User: What surface does this nanobody cover on its target, a GIY-YIG nuclease superfamily protein from Planctomycetota?

Target: MTIAADSSSSNPPSPDPPGDDPPASPWFVYMLRCDDDSLYTGVTTDLERRCGQHNKGSASRYTRSRLPVVLVYQEEQADRSAALKRELRIKALTRRQKESLIRPAE

Starting nanobody: ELQLVESGGGLVQAGGSLTVSCAASGRTSRIYLMGWSRQAPGKERELVAVISQIDSTYYADTVKGRFTISRDNAKNTLYLQMNSLKPEDTAMYYCAARPYDNPGERYWGQGTQVTVSG

Computed backbone of the complex, before any changes:
Amino acid sequence: MTIAADSSSSNPPSPDPPGDDPPASPWFVYMLRCDDDSLYTGVTTDLERRCGQHNKGSASRYTRSRLPVVLVYQEEQADRSAALKRELRIKALTRRQKESLIRPAE
Amino acid sequence: ELQLVESGGGLVQAGGSLTVSCAASGRTSRIYLMGWSRQAPGKERELVAVISQIDSTYYADTVKGRFTISRDNAKNTLYLQMNSLKPEDTAMYYCAARPYDNPGERYWGQGTQVTVSG
């Protein structure tokens, strides 16, 4: 089973600690629902671009055989390291736990 | 019980526009994906467009740029705005929903016929 991570080249992650300034490019952890109902977890700085890459079949062997895919979860992270750590945590969840993240609490 | 009822189909000239609607009732708070599929006579059903609970969308290449999926959560209604219609768009259009509480299960409406002439 292929697990894909969209890791950018890591040059400067954030400038000096900002007060209210947003980061130049936010990091996201995301989940896609594939056509066979499986879930794919990844990281990116550009959700629209990455989802397009998945649906063109150019992002991951896993999703390429399970098209189309649709974004069902996203979560902003402060930097690349936080995003990668969160991605690992989400990948370790059971399916029920992942579905709980996707379904908002009532 | 989740129920889906499509409406708005009809006969339209090529190049025209039409909006089809899908009213959802019952356990609508459990829906994470809704979408439209279509089936032309003698062909297999094909996916047209999907929208997730976070408003992320997907469109089939054959309709991209011409069709727009949207929803109104206050009315529990899904829409498909179809512009620049072609005879090849003639099909029965089905609303579908995928609920959280039974992943893999898909609910279908009975469909609404769209016929594009000319």

Model: It covers the target's strand from Val70 to Gln74, the charged Arg33 and Asp37, and a helix end around Ile102. Numbering runs sequentially along each chain, without an antibody scheme. All structures and binding changes here are computed, not measured.

User: How do the nanobody mutations Tyr58Gln and Pro103Glu fare together?

Model: The variant scores far below the starting design. Binder Tyr58 in CDR2 rests against target Asn55 and Pro68, while Pro103 in CDR3 grazes target Glu99. Lost packing or charge repulsion could be responsible, but the variant has no reliable pose to inspect.

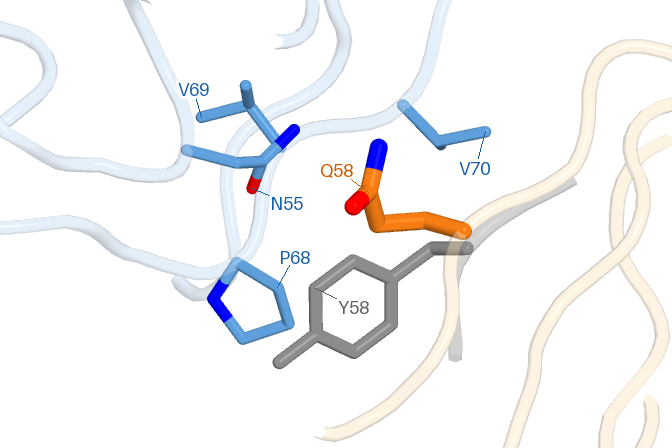
Tyr58Gln near target Asn55 and Pro68, with the old side chain gray, the new one orange and target residues blue. The close-ups each come from a single predicted structure, whose polar contacts are dashed; the description keeps to bonds found in a majority of the models.

User: What about Tyr32Trp in CDR1?

Model: It is predicted to weaken binding. Tyrosine packs against target Arg33 and hydrogen-bonds to it. Tryptophan keeps the packing and reaches target Val72, which apparently does not repay the lost bond.

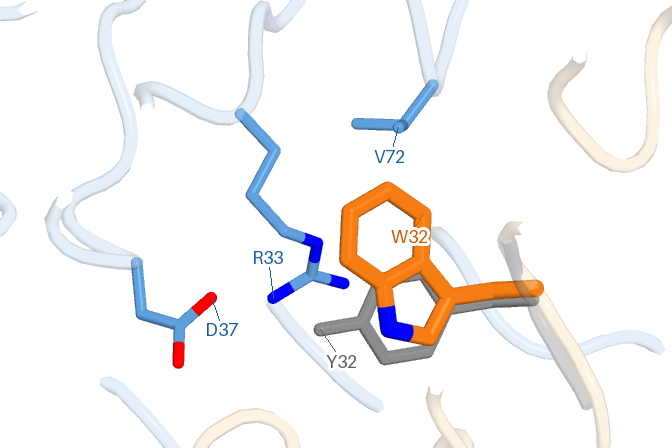
Tyr32Trp beside target Arg33 and Val72.

User: And Tyr32Phe with Ile54Val?

Model: This scores far below the start. Phenylalanine lacks the hydroxyl for bonding to target Arg33, and valine shortens a CDR2 side chain lying along target Leu71, Val72 and Tyr73. Either could matter, as the variant's placement is uncertain.

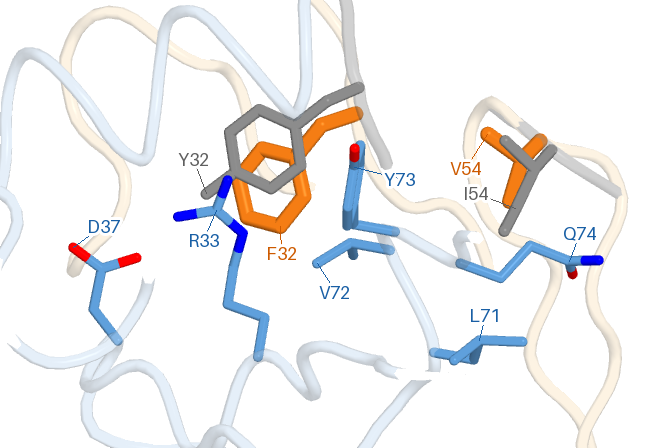
Tyr32Phe and Ile54Val with target Arg33 and Leu71 to Gln74.

User: What does Tyr32Gln do?

Model: It is predicted to strengthen binding greatly. Glutamine keeps the hydrogen bond to target Arg33 and packs against target Val72, suggesting that a slimmer polar group fits better than a ring. Binder Gln53 also gains packing on that valine, and binder Asp101 forms a salt bridge with target Arg103. This variant becomes the parent sequence, on which new mutations are made and judged.

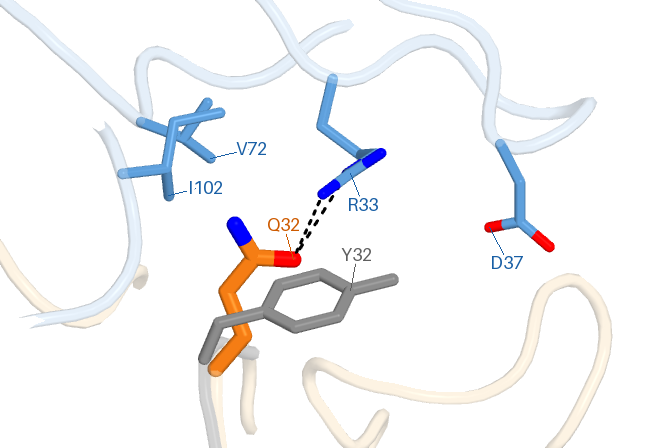
Tyr32Gln among target Arg33, Val72 and Ile102.

User: How about Tyr58Leu with Tyr100Phe?

Model: The pair scores below the parent sequence. Leucine still meets target Asn55 and Pro68, and phenylalanine in CDR3 still covers target Ile102, Arg103 and Pro104. Beyond binder Gln53 losing its packing on target Val72, the contacts explain little.

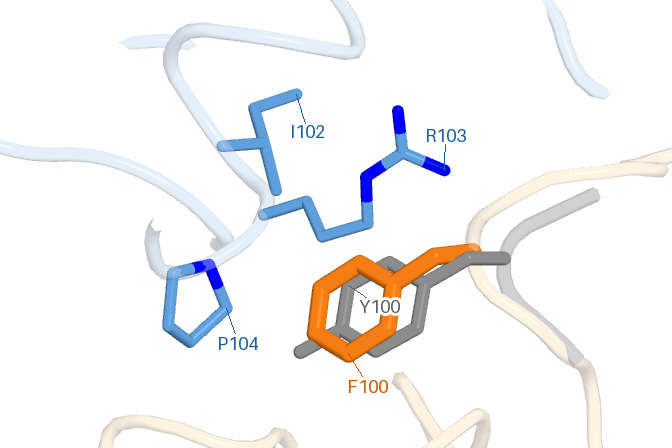
Tyr100Phe with target Ile102, Arg103 and Pro104.

User: Arg98Thr and Asp101Leu, both in CDR3?

Model: Predicted binding weakens sharply. The salt bridges to target Asp37 and Arg103 both disappear, leaving threonine scarcely reaching that aspartate and leucine against target Glu99. The cost cannot be assigned to either mutation alone.

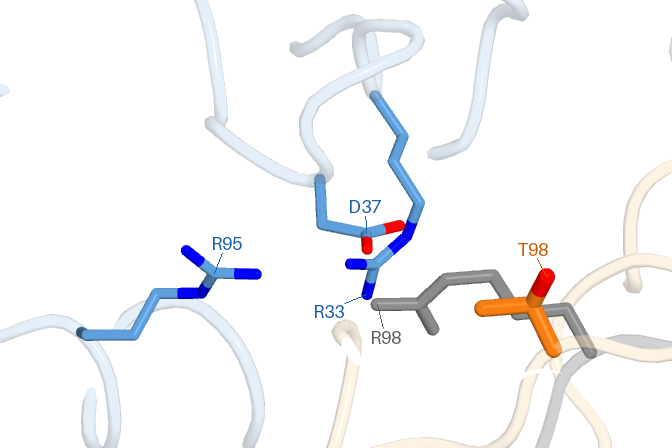
Arg98Thr near target Arg33, Asp37 and Arg95.

User: What happens with Gln53Phe in CDR2?

Model: It scores far below the parent sequence. Glutamine hydrogen-bonds to the backbone of target Val72, which phenylalanine cannot do. The ring settles on target Ile102 and Pro104 instead, possibly disturbing CDR3, which loses its packing on that isoleucine and its salt bridge to target Arg103.

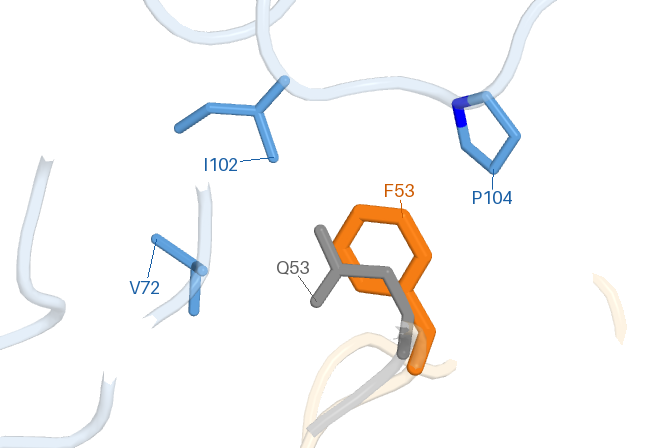
Gln53Phe with target Val72, Ile102 and Pro104.

User: And Leu33Glu with Ile54Val?

Model: They are predicted to weaken binding greatly. Glutamate in CDR1 turns a glancing contact with target Arg33 into a salt bridge, but valine loses target Tyr73, and CDR3 loses polar links to target Asp37 and Arg103. Placing a charge near the target's nonpolar Val70 and Val72 may also be costly.

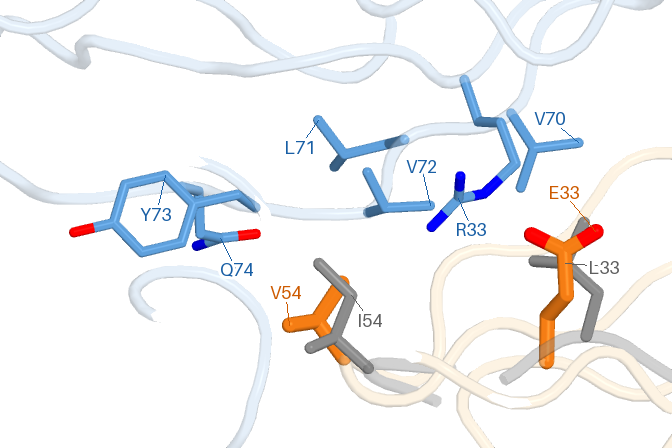
Leu33Glu and Ile54Val with target Arg33 and Val70 to Gln74.

User: What about Tyr58Leu alone?

Model: It scores about level with the parent sequence, which is retained. Leucine packs against target Asn55 and Pro68 as tyrosine does, so the ring seems dispensable. New hydrogen bonds from CDR3 to the backbone of target Cys34 and Asp35 bring no evident gain.

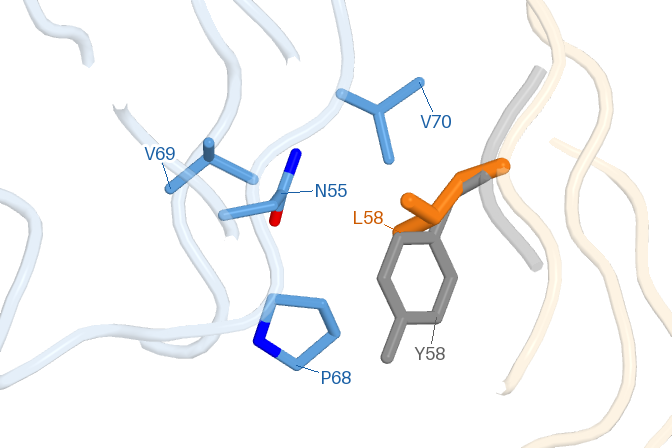
Tyr58Leu beside target Asn55 and Pro68.

User: How does Asp101Trp fare?

Model: Binding is predicted to weaken. The salt bridge to target Arg103 goes, and the bulky tryptophan finds no lasting contact to replace it.

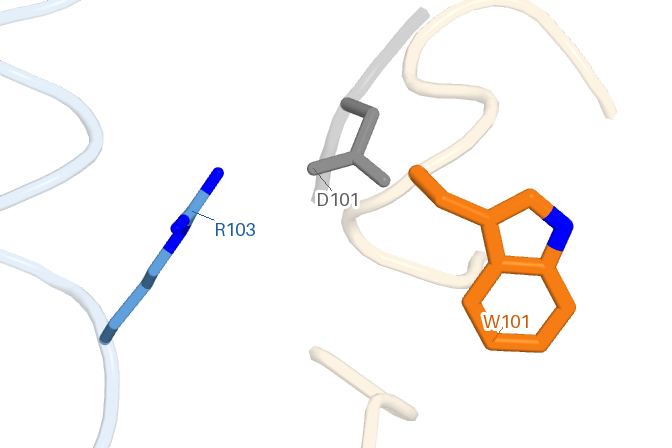
Asp101Trp near target Arg103.

User: And Arg106Phe in CDR3?

Model: That scores below the parent sequence. Arginine pairs with target Asp37, whereas phenylalanine makes no stable contact. This acidic patch probably offers little to a nonpolar ring.

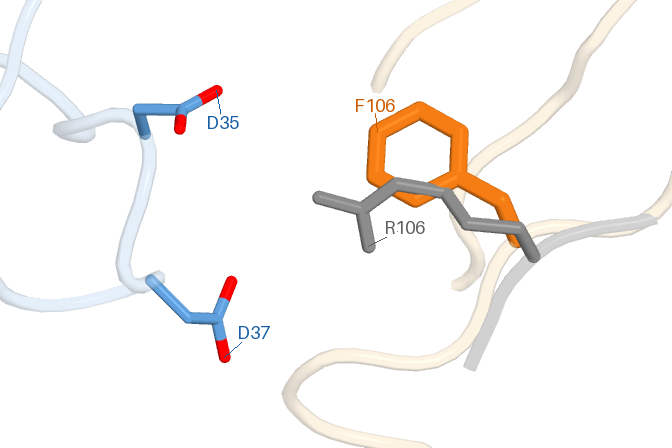
Arg106Phe with target Asp35 and Asp37.

User: Gln53Val together with Arg106Tyr?

Model: This variant scores far below the parent sequence. Valine gives up the hydrogen bond and packing at target Val72, and tyrosine only brushes target Asp37, where arginine makes a salt bridge. Both losses plausibly contribute.

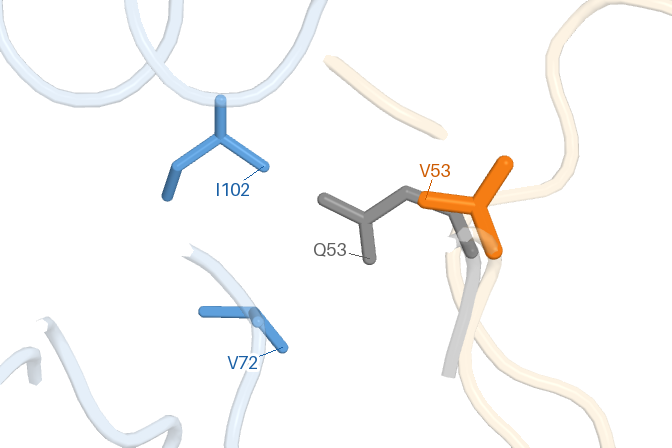
Gln53Val near target Val72 and Ile102.

User: What about Gln32Glu with Ile54Leu?

Model: The pair scores above the parent sequence and replaces it. Glutamate turns the hydrogen bond with target Arg33 into a salt bridge and keeps its packing on target Val72, despite the like charge of target Glu99 nearby. Leucine preserves the contacts with target Leu71, Val72 and Tyr73, while binder Ser56 gains a hydrogen bond to that strand's backbone. Charge pairing may help, but neither mutation is tested alone.

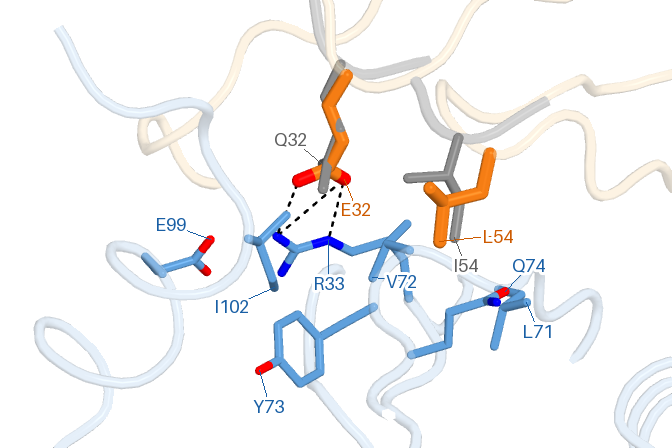
Gln32Glu and Ile54Leu with target Arg33, Leu71 to Gln74, and Glu99.

User: What does Tyr100Phe do by itself?

Model: Predicted binding is essentially unchanged, and the parent sequence stays. Either ring covers target Ile102, Arg103 and Pro104, so the hydroxyl appears to add little.

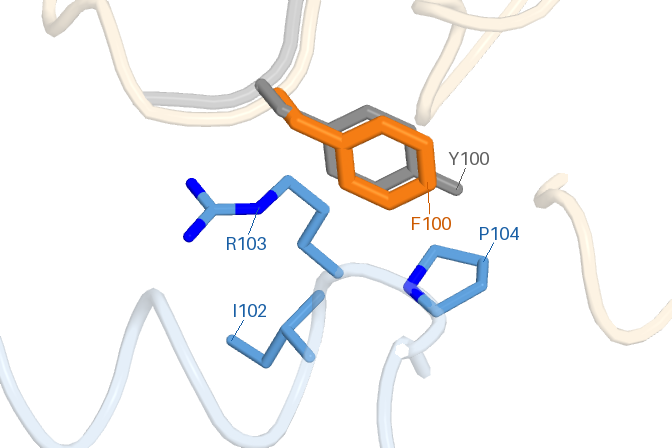
Tyr100Phe beside target Ile102, Arg103 and Pro104.

User: And Arg98Gln with Asp101Tyr?

Model: They score on a par with the parent sequence and are not kept. Glutamine swaps the salt bridge to target Asp37 for a hydrogen bond and removes a positive charge near target Arg33 and Arg95. Tyrosine trades the bridge to target Arg103 for packing on target Glu99. These gains and losses may cancel.

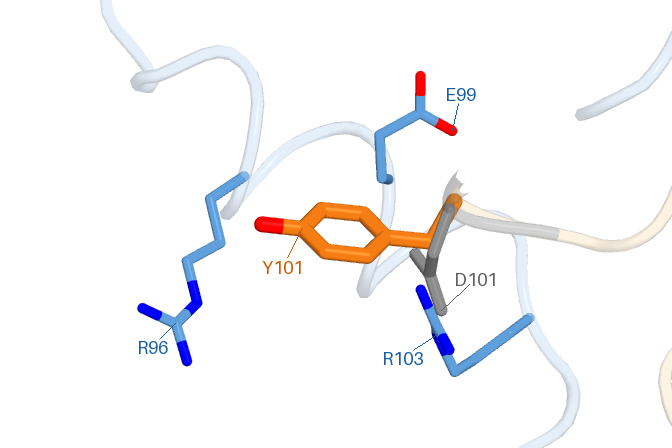
Asp101Tyr with target Arg96, Glu99 and Arg103.

User: How about Met34Ala with Gln53Phe?

Model: Together they are predicted to weaken binding severely. The backbone bond to target Val72 is lost again, and here phenylalanine finds no steady partner. Binder position 34 in CDR1 has no lasting target contact before or after, though an effect on the nanobody's own packing is possible.

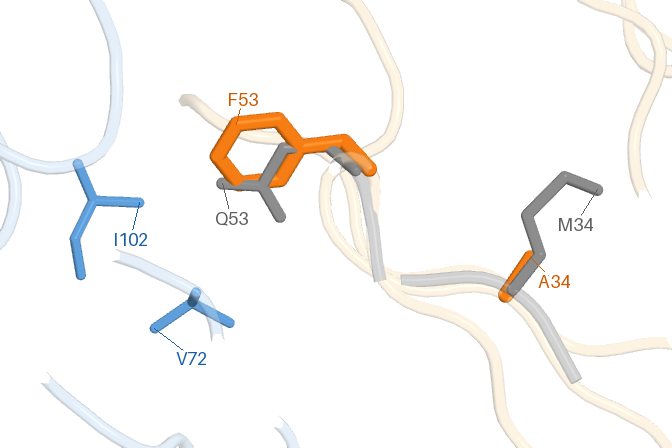
Met34Ala and Gln53Phe with target Val72 and Ile102.

User: What happens with Arg98Asp?

Model: It scores far below the parent sequence. Arginine pairs with target Asp37, which aspartate would presumably repel, although no dependable pose emerges to confirm this.

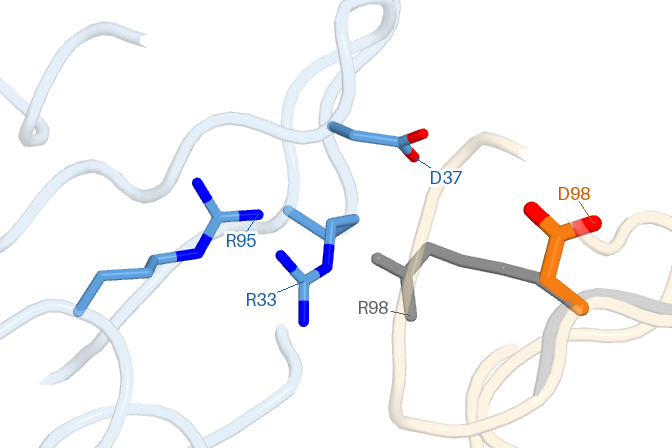
Arg98Asp, overlaid on the parent's pose, near target Arg33, Asp37 and Arg95.

User: Glu32Asp with Arg106Lys?

Model: Predicted binding weakens greatly, although both charges are conserved. Aspartate still pairs with target Arg33 but loses target Val72, and lysine does not hold target Asp37. Binder Gln53 also loses its backbone bond. Side-chain reach and shape seem to matter alongside charge.

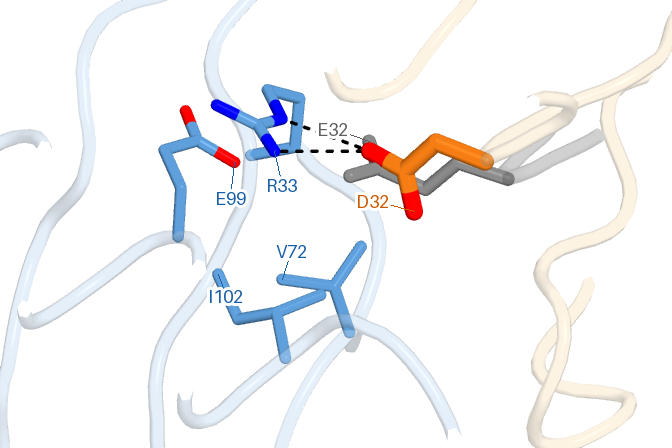
Glu32Asp among target Arg33, Val72 and Glu99.

User: And Asp101His?

Model: It scores about the same as the parent sequence, which stands. Histidine loses the salt bridge but packs against target Glu99 and Arg103, and removing a negative charge near that glutamate may compensate.

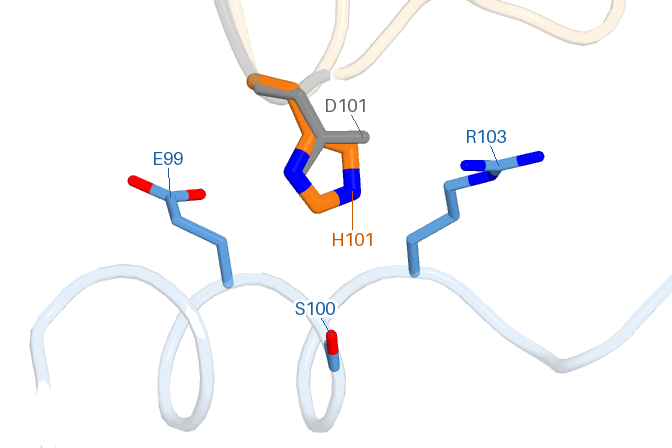
Asp101His beside target Glu99, Ser100 and Arg103.

User: Which design comes out best overall?

Model: The one carrying Tyr32Glu, reached through glutamine, and Ile54Leu. It scores far above the start, with a confidently modelled interface.

Final nanobody: ELQLVESGGGLVQAGGSLTVSCAASGRTSRIELMGWSRQAPGKERELVAVISQLDSTYYADTVKGRFTISRDNAKNTLYLQMNSLKPEDTAMYYCAARPYDNPGERYWGQGTQVTVSG

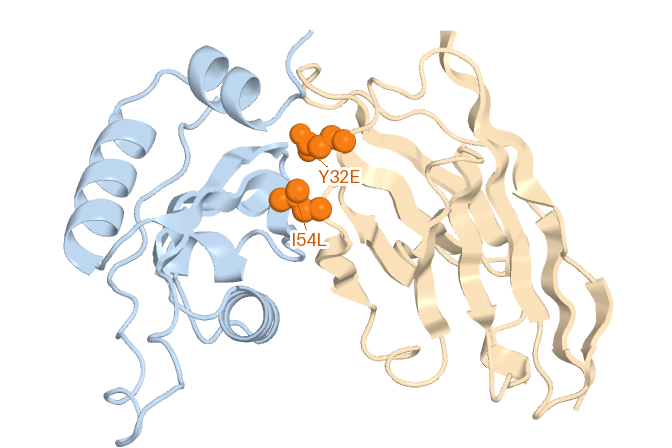
The final complex, with the target pale blue, the binder pale orange and side chains differing from the start as orange spheres.

User: So what does this target want from a binder?

Model: At binder position 32, the predictions favor glutamine or glutamate, polar and long enough to meet both target Arg33 and Val72. Along the target's strand, they favor backbone hydrogen bonds from binder Ser52, Ser56 and particularly Gln53, with leucine or isoleucine packing at 54. Target Asp37 is best met by binder Arg106 and a hydrogen-bond donor at 98, either arginine or, alongside Tyr101, glutamine.

The binder has more freedom at 58, which takes tyrosine or leucine, and 100, which takes tyrosine or phenylalanine, though changing both scores lower. Position 101 tolerates histidine as well as aspartate.

The predictions argue against tryptophan at binder positions 32 and 101, phenylalanine at 53 and 106, and aspartate at 98. Binder Asp32, Glu33 and Val54 also warrant caution, though each appears only with another mutation.